# Side-chain replacements in a nanobody against a Vibrio DUF3024 protein

The surface this nanobody covers is mostly β-strand, bordered by loops and a little helix, and belongs to a DUF3024 domain-containing protein from Vibrio. Every structure and binding effect described here is predicted by computation, not measured.

Target: MSVVNLILHQLEKAAELACHRRNQNLPFEVGTANYAVVEQGVVFMQNHYKMDSNHSDYSSVVAKITYTEHPLYWSLWLRQETQGTETWIPYEYLSGSRTLKEVIEVVVMDPHNSIWFQK

Starting nanobody: QVQLQESGGGLVQTGGSLRLSCKASGRIGSSYIMAWSRQAPGKQREFVASISGDGSRTYYSGSVKGRFTVSRDNAKETVYLQMNDLKPEDSAVYYCAAIKGTSALKELDIYIYWGRGTQVTVSS

In silico complex, binder last:
Amino acid sequence: MSVVNLILHQLEKAAELACHRRNQNLPFEVGTANYAVVEQGVVFMQNHYKMDSNHSDYSSVVAKITYTEHPLYWSLWLRQETQGTETWIPYEYLSGSRTLKEVIEVVVMDPHNSIWFQK
Amino acid sequence: QVQLQESGGGLVQTGGSLRLSCKASGRIGSSYIMAWSRQAPGKQREFVASISGDGSRTYYSGSVKGRFTVSRDNAKETVYLQMNDLKPEDSAVYYCAAIKGTSALKELDIYIYWGRGTQVTVSS
């Protein structure tokens, strides 16, 4: 039986729930929150359902949560594009935490409106 | 661990059609986002199309929208790219990519698993 990465599994489950919580109250035209699992982290993306001629049915990568294991620490990053080059910058209001729940709540609540609707 | 293998490439005349396949060797089911990219000699890798795990969401680059269709058959662990009305500028090595997630995703730098590619050549 293969070893299961319990930390990544915990993060994946938390990300799935976070996207569900975001999606309960989003207007249809704004799109939906989704995630993907990367090495030692998750990436959040916002899908756009709106059918305009050239921009419907696309997603934008907005944020990621990464972790270390020794010590266990969760970092929150935002996606930034400059001149066609995309980078990750720390979220200035909470760059990380020892508590996954704290980071997840920030992603869900987006208290400064700077995670999901940057574009 | 997911391994991807593309097939179906070849030589075709302008205006012709090809269908590419990407077979996954792991059990990915509906849990993986799949994408097609392409790279011509001397050019950067270019996003072509992506499809969500259950196939309900697709996304296309502007250069192929209306001509290419991405689809998947999860029972066969296979993703397809139907390419119609082919043009010389579509000539490239086509790569399949995958990542576990719940959406169609255009950002190629996020994808983890990549195939070895299949050559498509469109002649005048």

Numbering runs sequentially along each chain, without an antibody scheme. Replaced residues are the binder's, and the partners they touch are the target's. Each mutant is made from, and compared with, the best design so far.

## Thr58 to Ser, Gly101 to Asn

Q: In CDR2, Thr58 grazes target Asp57; in CDR3, Gly101 grazes Tyr35 and Ala36. Does predicted binding get better or worse with Ser58 and Asn101?

A: Much worse, most likely, with no reliable binding pose. Glycine may be tucked too close to the target strand to allow a side chain.

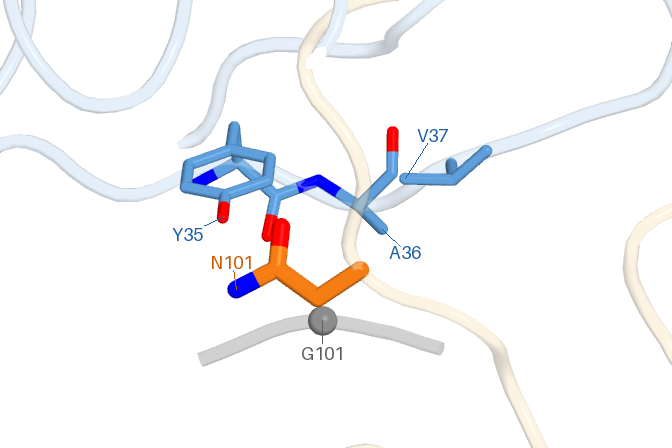
Gly101 to Asn, laid onto the earlier pose near Tyr35, Ala36 and Val37, with the old residue gray, the new orange and the target blue. Dashes in these pictures mark polar contacts in a single prediction; a bond that most other predictions lack is treated as absent in the text.

## Glu107 to Leu, Asp109 to Gln

Q: In CDR3, Glu107 hydrogen-bonds to target Val61's backbone, near the like-charged Glu86, and Asp109 forms a salt bridge with Arg79. Should I expect Leu107 and Gln109 to boost binding?

A: No, expect a steep decline and an uncertain pose. Leucine's side chain cannot hydrogen-bond and glutamine is uncharged, so either could be responsible.

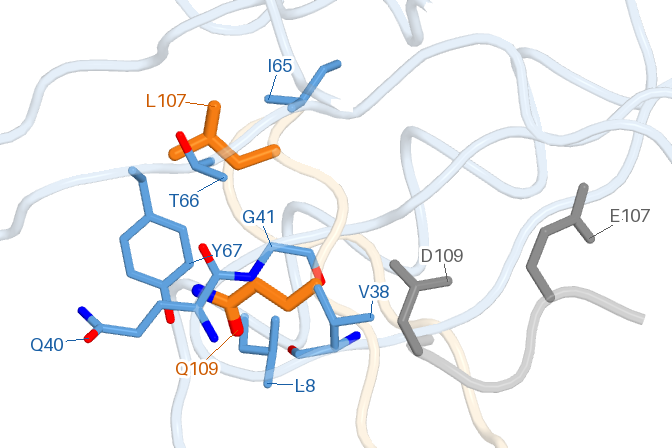
Glu107 to Leu and Asp109 to Gln, laid onto the earlier pose near Val38, Ile65 and Tyr67.

## Ile99 to Val, Ser103 to Lys

Q: CDR3's Ile99 rests against target Ala36 and Val37, while Ser103 touches Asn34 and hydrogen-bonds to Asn47. Could you tell me whether Val99 and Lys103 improve affinity?

A: No, predicted affinity drops sharply, leaving no dependable pose. Lysine may be too long for serine's niche, and valine offers less nonpolar surface.

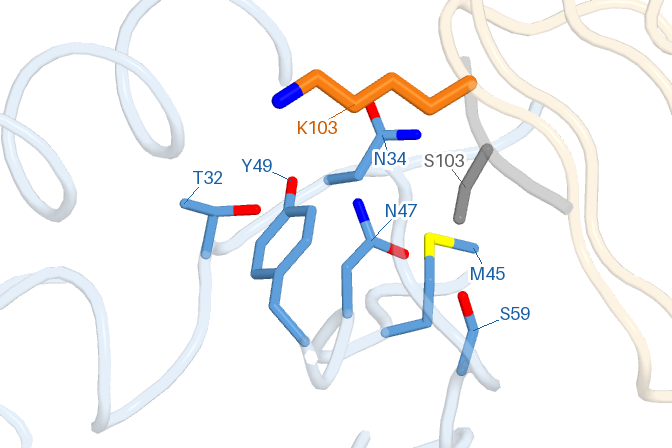
Ser103 to Lys beside Asn34, Met45 and Asn47.

## Ser103 to Asp, Ile110 to Trp

Q: Ser103 sits by target Asn34 and Asn47, and CDR3's Ile110 leans on Val43. Do Asp103 and Trp110 favour binding or disfavour it?

A: They strongly disfavour it in the model, which finds no convincing pose. Both add bulk, and aspartate may also bring a charge into a sheltered spot.

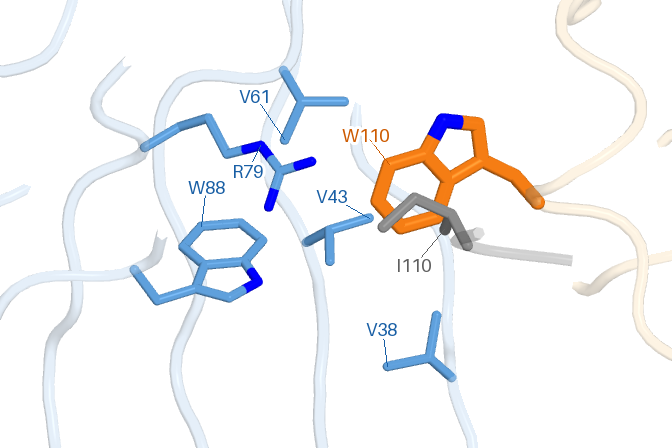
Ile110 to Trp near Val43, Arg79 and Trp88.

## Ser103 to Leu, Leu105 to Tyr

Q: Ser103 hydrogen-bonds to target Asn47, and CDR3's Leu105 lies against Met45. Which direction does affinity move with Leu103 and Tyr105?

A: Far downward, by prediction, and the pose is unresolved. Both larger side chains could hold the loop away from the sheet.

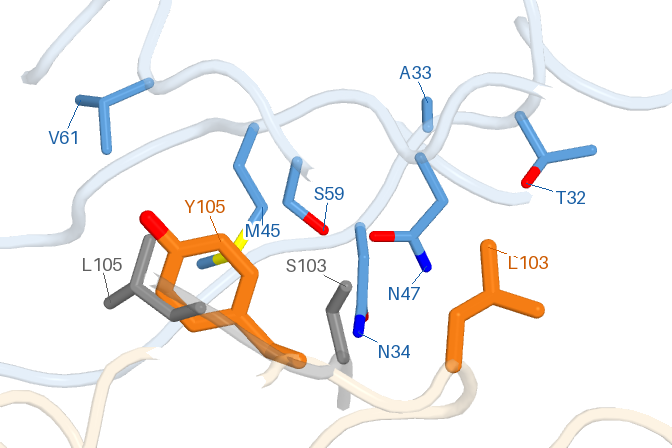
Ser103 to Leu and Leu105 to Tyr near Asn34, Met45 and Asn47.

## Ala104 to Val, Ile110 to Val

Q: In CDR3, Ala104's backbone hydrogen-bonds to target Ser59, and Ile110 touches Val43. Does predicted binding get better or worse with valine at both?

A: Much better, most likely. Both contacts persist, so they do not explain the gain. Valine's branching might steady the loop at 104, or its smaller size might suit 110. This becomes the best design so far, and both valines carry forward.

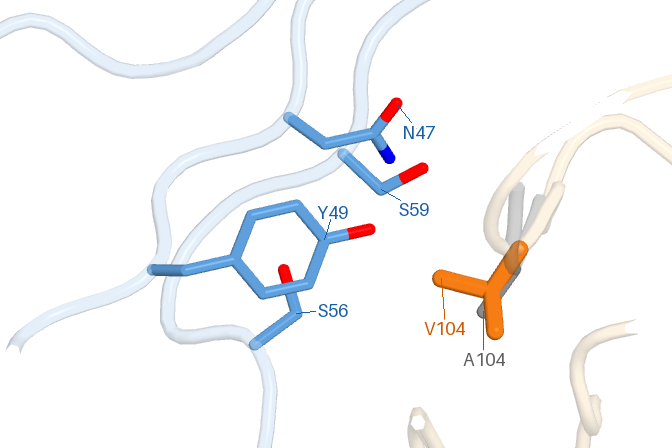
Ala104 to Val near Asn47, Tyr49 and Ser59.

## Gly101 to Ile, Glu107 to Met

Q: Gly101 skims target Tyr35 and Ala36, and Glu107 touches Val61 and bonds to its backbone. Should I expect Ile101 and Met107 to boost binding?

A: No, expect a large decline, without a trustworthy pose. Isoleucine may crowd the strand, while methionine has glutamate's reach but lacks its hydrogen-bonding oxygens.

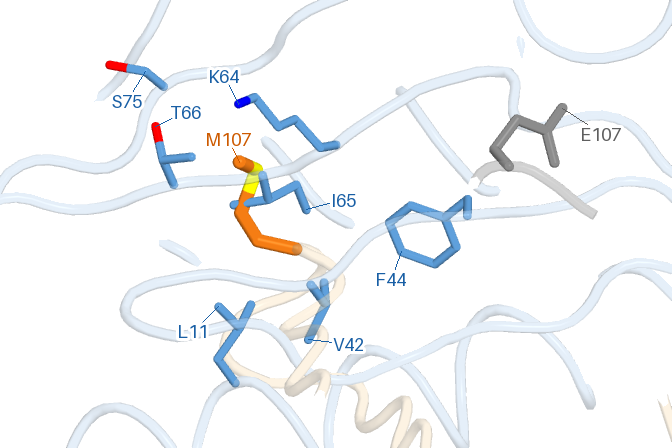
Glu107 to Met, laid onto the earlier pose near Val42, Phe44 and Ile65.

## Ile33 to Tyr, Lys106 to Ser

Q: CDR1's Ile33 brushes target Ala36 and Met45, and CDR3's Lys106 hydrogen-bonds to Ser59's backbone. Could you tell me whether Tyr33 and Ser106 improve affinity?

A: No, modelled affinity falls a long way, and the binder's placement is uncertain. Serine may be too short to keep the bond, or tyrosine too large for its place.

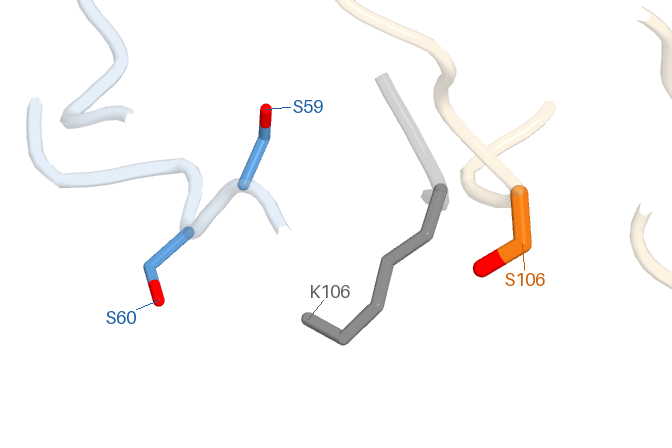
Lys106 to Ser beside Ser59 and Ser60.

## Gly101 to Tyr, Ser103 to Asp

Q: Gly101 lies lightly over target Tyr35 and Ala36, and Ser103 meets Asn34 and Asn47. Do Tyr101 and Asp103 favour binding or disfavour it?

A: They are predicted to disfavour it heavily, with no settled pose. Both enlarge a segment that runs along the target strand, where room is probably scarce.

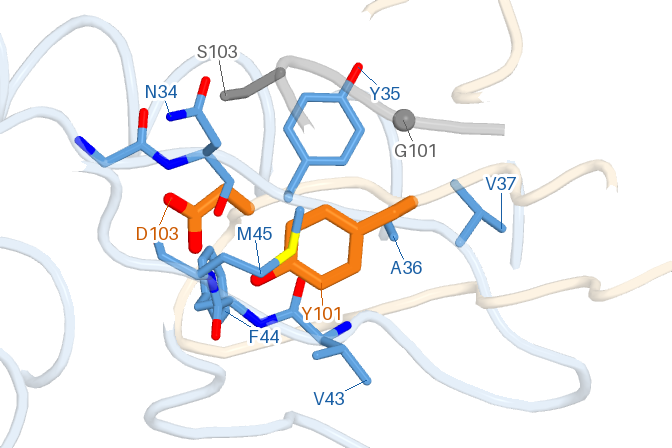
Gly101 to Tyr and Ser103 to Asp, laid onto the earlier pose near Asn34, Tyr35 and Ala36.

## Thr102 to Arg, Leu105 to Ile

Q: CDR3's Thr102 hydrogen-bonds to target Asn34 and pairs backbone to backbone with Tyr35, while Leu105 touches Met45. Which direction does affinity move with Arg102 and Ile105?

A: Steeply downward in the prediction, which yields no reliable pose. Arginine is a poor substitute for threonine's short hydroxyl, and isoleucine's different branching may fit Met45 less well.

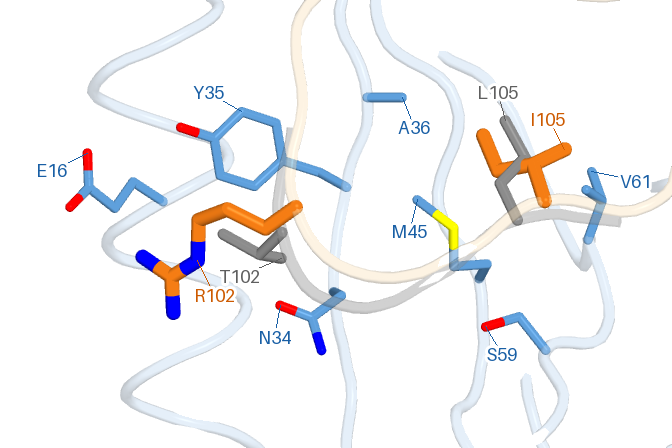
Thr102 to Arg and Leu105 to Ile near Asn34, Tyr35 and Met45.

## Tyr59 to Arg, Gly101 to Ala

Q: CDR2's Tyr59 has no consistent target contact at this stage, and Gly101 just reaches target Tyr35 and Ala36. Does predicted binding get better or worse with Arg59 and Ala101?

A: Far worse, most likely, and the pose is in doubt. Even a methyl group may be too much at 101, though the arginine could also contribute.

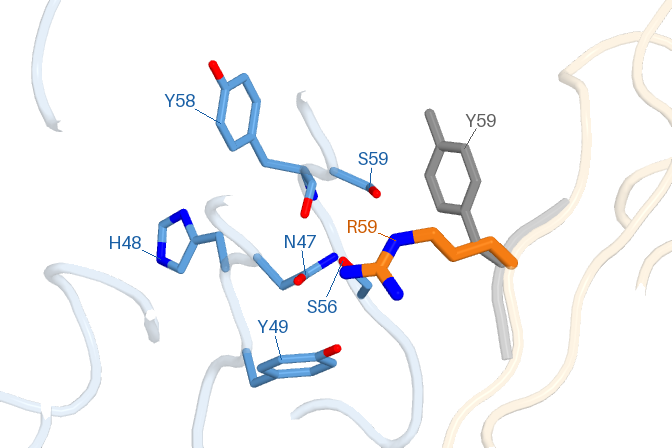
Tyr59 to Arg, laid onto the earlier pose near target Tyr49, Tyr58 and Ser59.

## Thr102 to His, Asp109 to Gln

Q: Thr102 hydrogen-bonds to target Asn34 and Tyr35, and Asp109 pairs with Arg79. Should I expect His102 and Gln109 to boost binding?

A: No, expect a major decline and no credible pose. Histidine's ring probably cannot reproduce threonine's bonding geometry, and glutamine gives up the salt bridge.

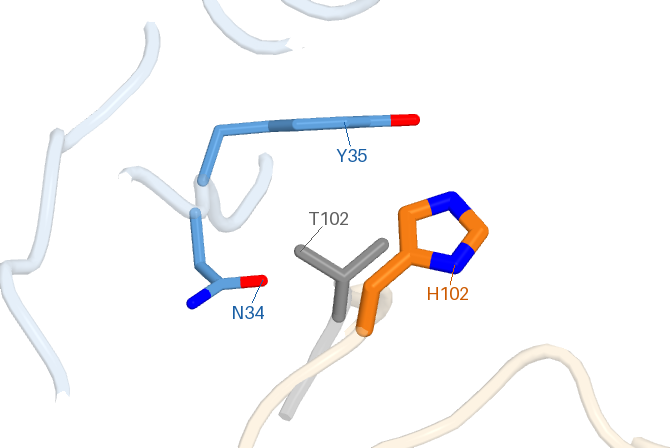
Thr102 to His, laid onto the earlier pose beside Asn34 and Tyr35.

## Arg57 to Glu, Ile112 to Leu

Q: CDR2's Arg57 rests on target Tyr49, and CDR3's Ile112 on Val38. Could you tell me whether Glu57 and Leu112 improve affinity?

A: No, predicted affinity is about steady. Leucine keeps the Val38 contact, glutamate only brushes Tyr49 and Ser56, and binder Val104 loses its backbone bond to target Ser59. Arginine's charge seems dispensable, but neither replacement is kept.

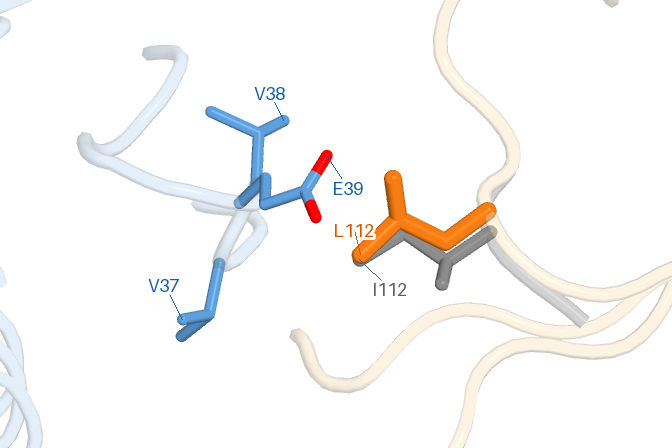
Ile112 to Leu beside Val37, Val38 and Glu39.

## Lys106 to Pro, Ile112 to Phe

Q: Lys106 bonds to target Ser59's backbone, and Ile112 touches Val38. Do Pro106 and Phe112 favour binding or disfavour it?

A: They markedly disfavour it in the model, leaving the pose undetermined. Proline cannot donate a hydrogen bond and constrains the loop, while phenylalanine may overfill a site that accepts leucine.

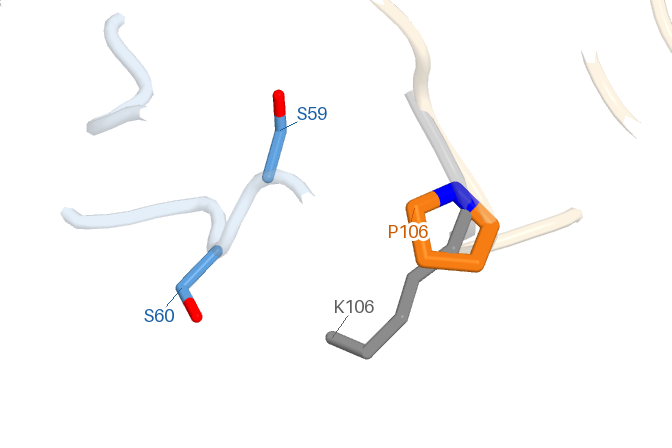
Lys106 to Pro beside Ser59 and Ser60.

## Leu105 to Asn, Glu107 to Gln

Q: Leu105 lies against target Met45, and Glu107 bonds to Val61's backbone near Glu86. Which direction does affinity move with Asn105 and Gln107?

A: Sharply downward, by prediction, with no dependable pose. Asparagine is a polar partner for greasy Met45. Glutamine removes the like charge near Glu86, but any benefit fails to rescue the pair.

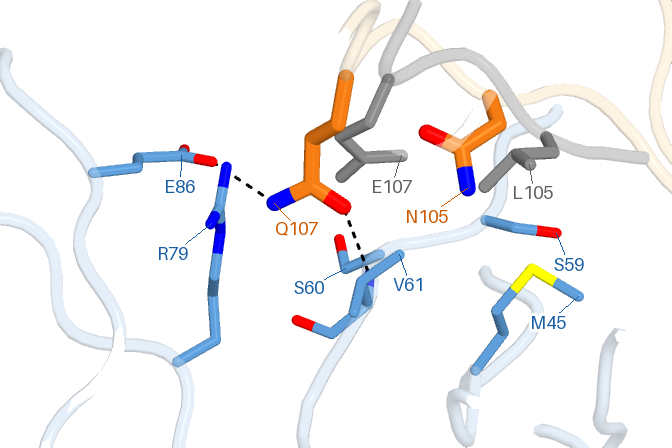
Leu105 to Asn and Glu107 to Gln near Met45, Val61 and Glu86.

## Thr102 to Ser, Asp109 to Asn

Q: Thr102 touches and hydrogen-bonds to target Asn34 and Tyr35, and Asp109 bridges to Arg79. Does predicted binding get better or worse with Ser102 and Asn109?

A: Much worse, most likely. Serine keeps the hydrogen bonds, though it fits less snugly against Asn34, and Asn109 makes no lasting contact. Binder Glu107 takes over Arg79 and lets go of Val61's backbone, while binder Val110 leaves Val43. Losing the charge at 109 plausibly rearranges this end of the loop.

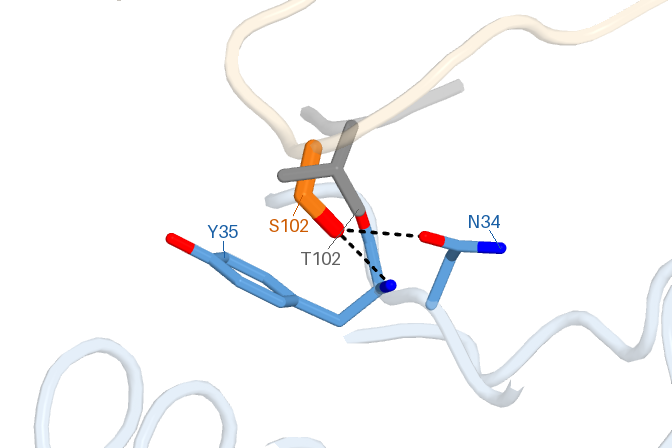
Thr102 to Ser beside Asn34 and Tyr35.

## Arg57 to Glu, Ser103 to Ile

Q: Arg57 leans on target Tyr49, and Ser103 meets Asn34 and Asn47. Should I expect Glu57 and Ile103 to boost binding?

A: No, expect a severe decline and an unreliable pose. Glu57 is tolerated alongside Leu112, so suspicion falls on isoleucine's bulk at 103.

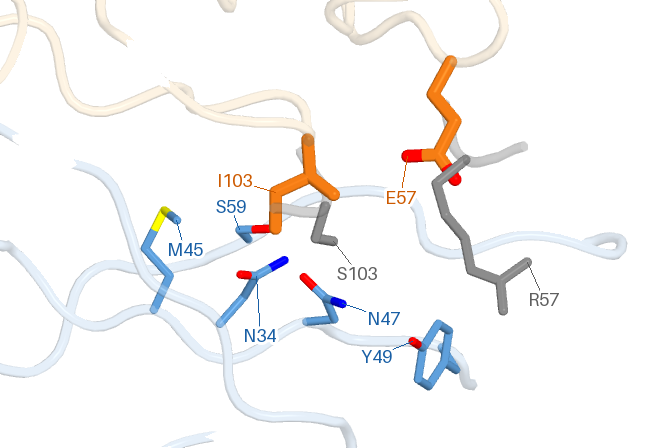
Arg57 to Glu and Ser103 to Ile near Asn34, Asn47 and Tyr49.

## Arg57 to Ser, Ser103 to Gly

Q: Arg57 touches target Tyr49, and Ser103 touches Asn34 and hydrogen-bonds to Asn47. Could you tell me whether Ser57 and Gly103 improve affinity?

A: Yes, predicted affinity improves. Ser57 only grazes Tyr49, Gly103 hydrogen-bonds to Asn34 through its backbone, and binder Tyr59 gains contact with target Ser59. Glycine may let the loop settle closer, consistent with the poor showing of every larger residue tried there, though Ser57 may share the credit. Both replacements are kept.

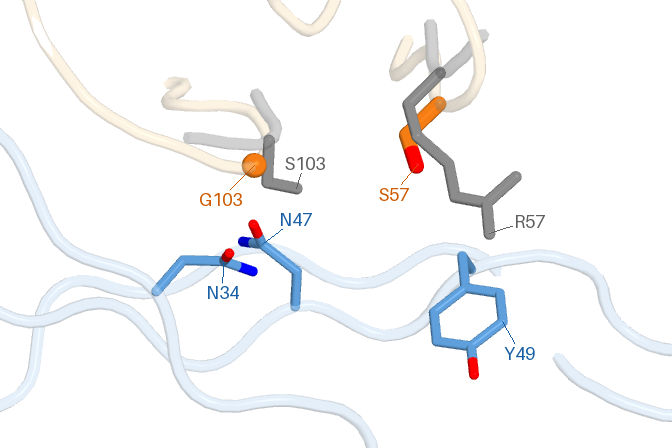
Arg57 to Ser and Ser103 to Gly near Asn34, Asn47 and Tyr49.

## What this target wants from a binder

The best design overall carries Arg57 to Ser, Ser103 to Gly, Ala104 to Val and Ile110 to Val. It is predicted to bind far better than the start, with a confidently modelled interface.

Final nanobody: QVQLQESGGGLVQTGGSLRLSCKASGRIGSSYIMAWSRQAPGKQREFVASISGDGSSTYYSGSVKGRFTVSRDNAKETVYLQMNDLKPEDSAVYYCAAIKGTGVLKELDVYIYWGRGTQVTVSS

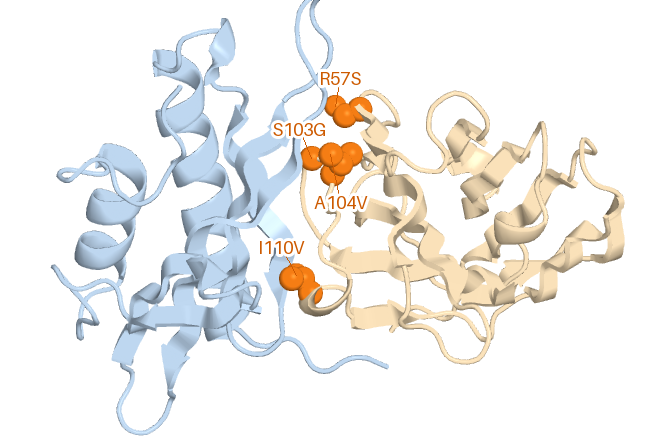
The final complex, with the target pale blue, the binder pale orange and the changed side chains as orange spheres.

The predictions favour a CDR3 lying close along the target's strands. Binder Lys100 and Thr102 pair backbones with target Val37 and Tyr35, while the backbone of Gly103 bonds to Asn34, and that of Val104 to Asn47 and Ser59. Glycine is favoured at 101 and 103, and threonine at 102.

Medium-sized aliphatic side chains suit the nonpolar patches: binder Ile99 on target Ala36 and Val37, Leu105 on Met45, Val110 on Val43, and isoleucine or leucine at 112 on Val38. Charged residues appear to secure the loop, with binder Lys100 and Asp109 bridging to target Glu12 and Arg79, and Lys106 and Glu107 bonding to the backbone at Ser59 and Val61. In CDR2, Tyr59 adds contact, while position 57 seems permissive.

The predictions argue against any side chain at 101, anything larger than serine at 103, aromatic rings at 105, 110 or 112, and removing the charges at 106, 107 or 109. Because every mutant pairs two replacements, these preferences are inferences, firmest where a position shows the same pattern with different partners.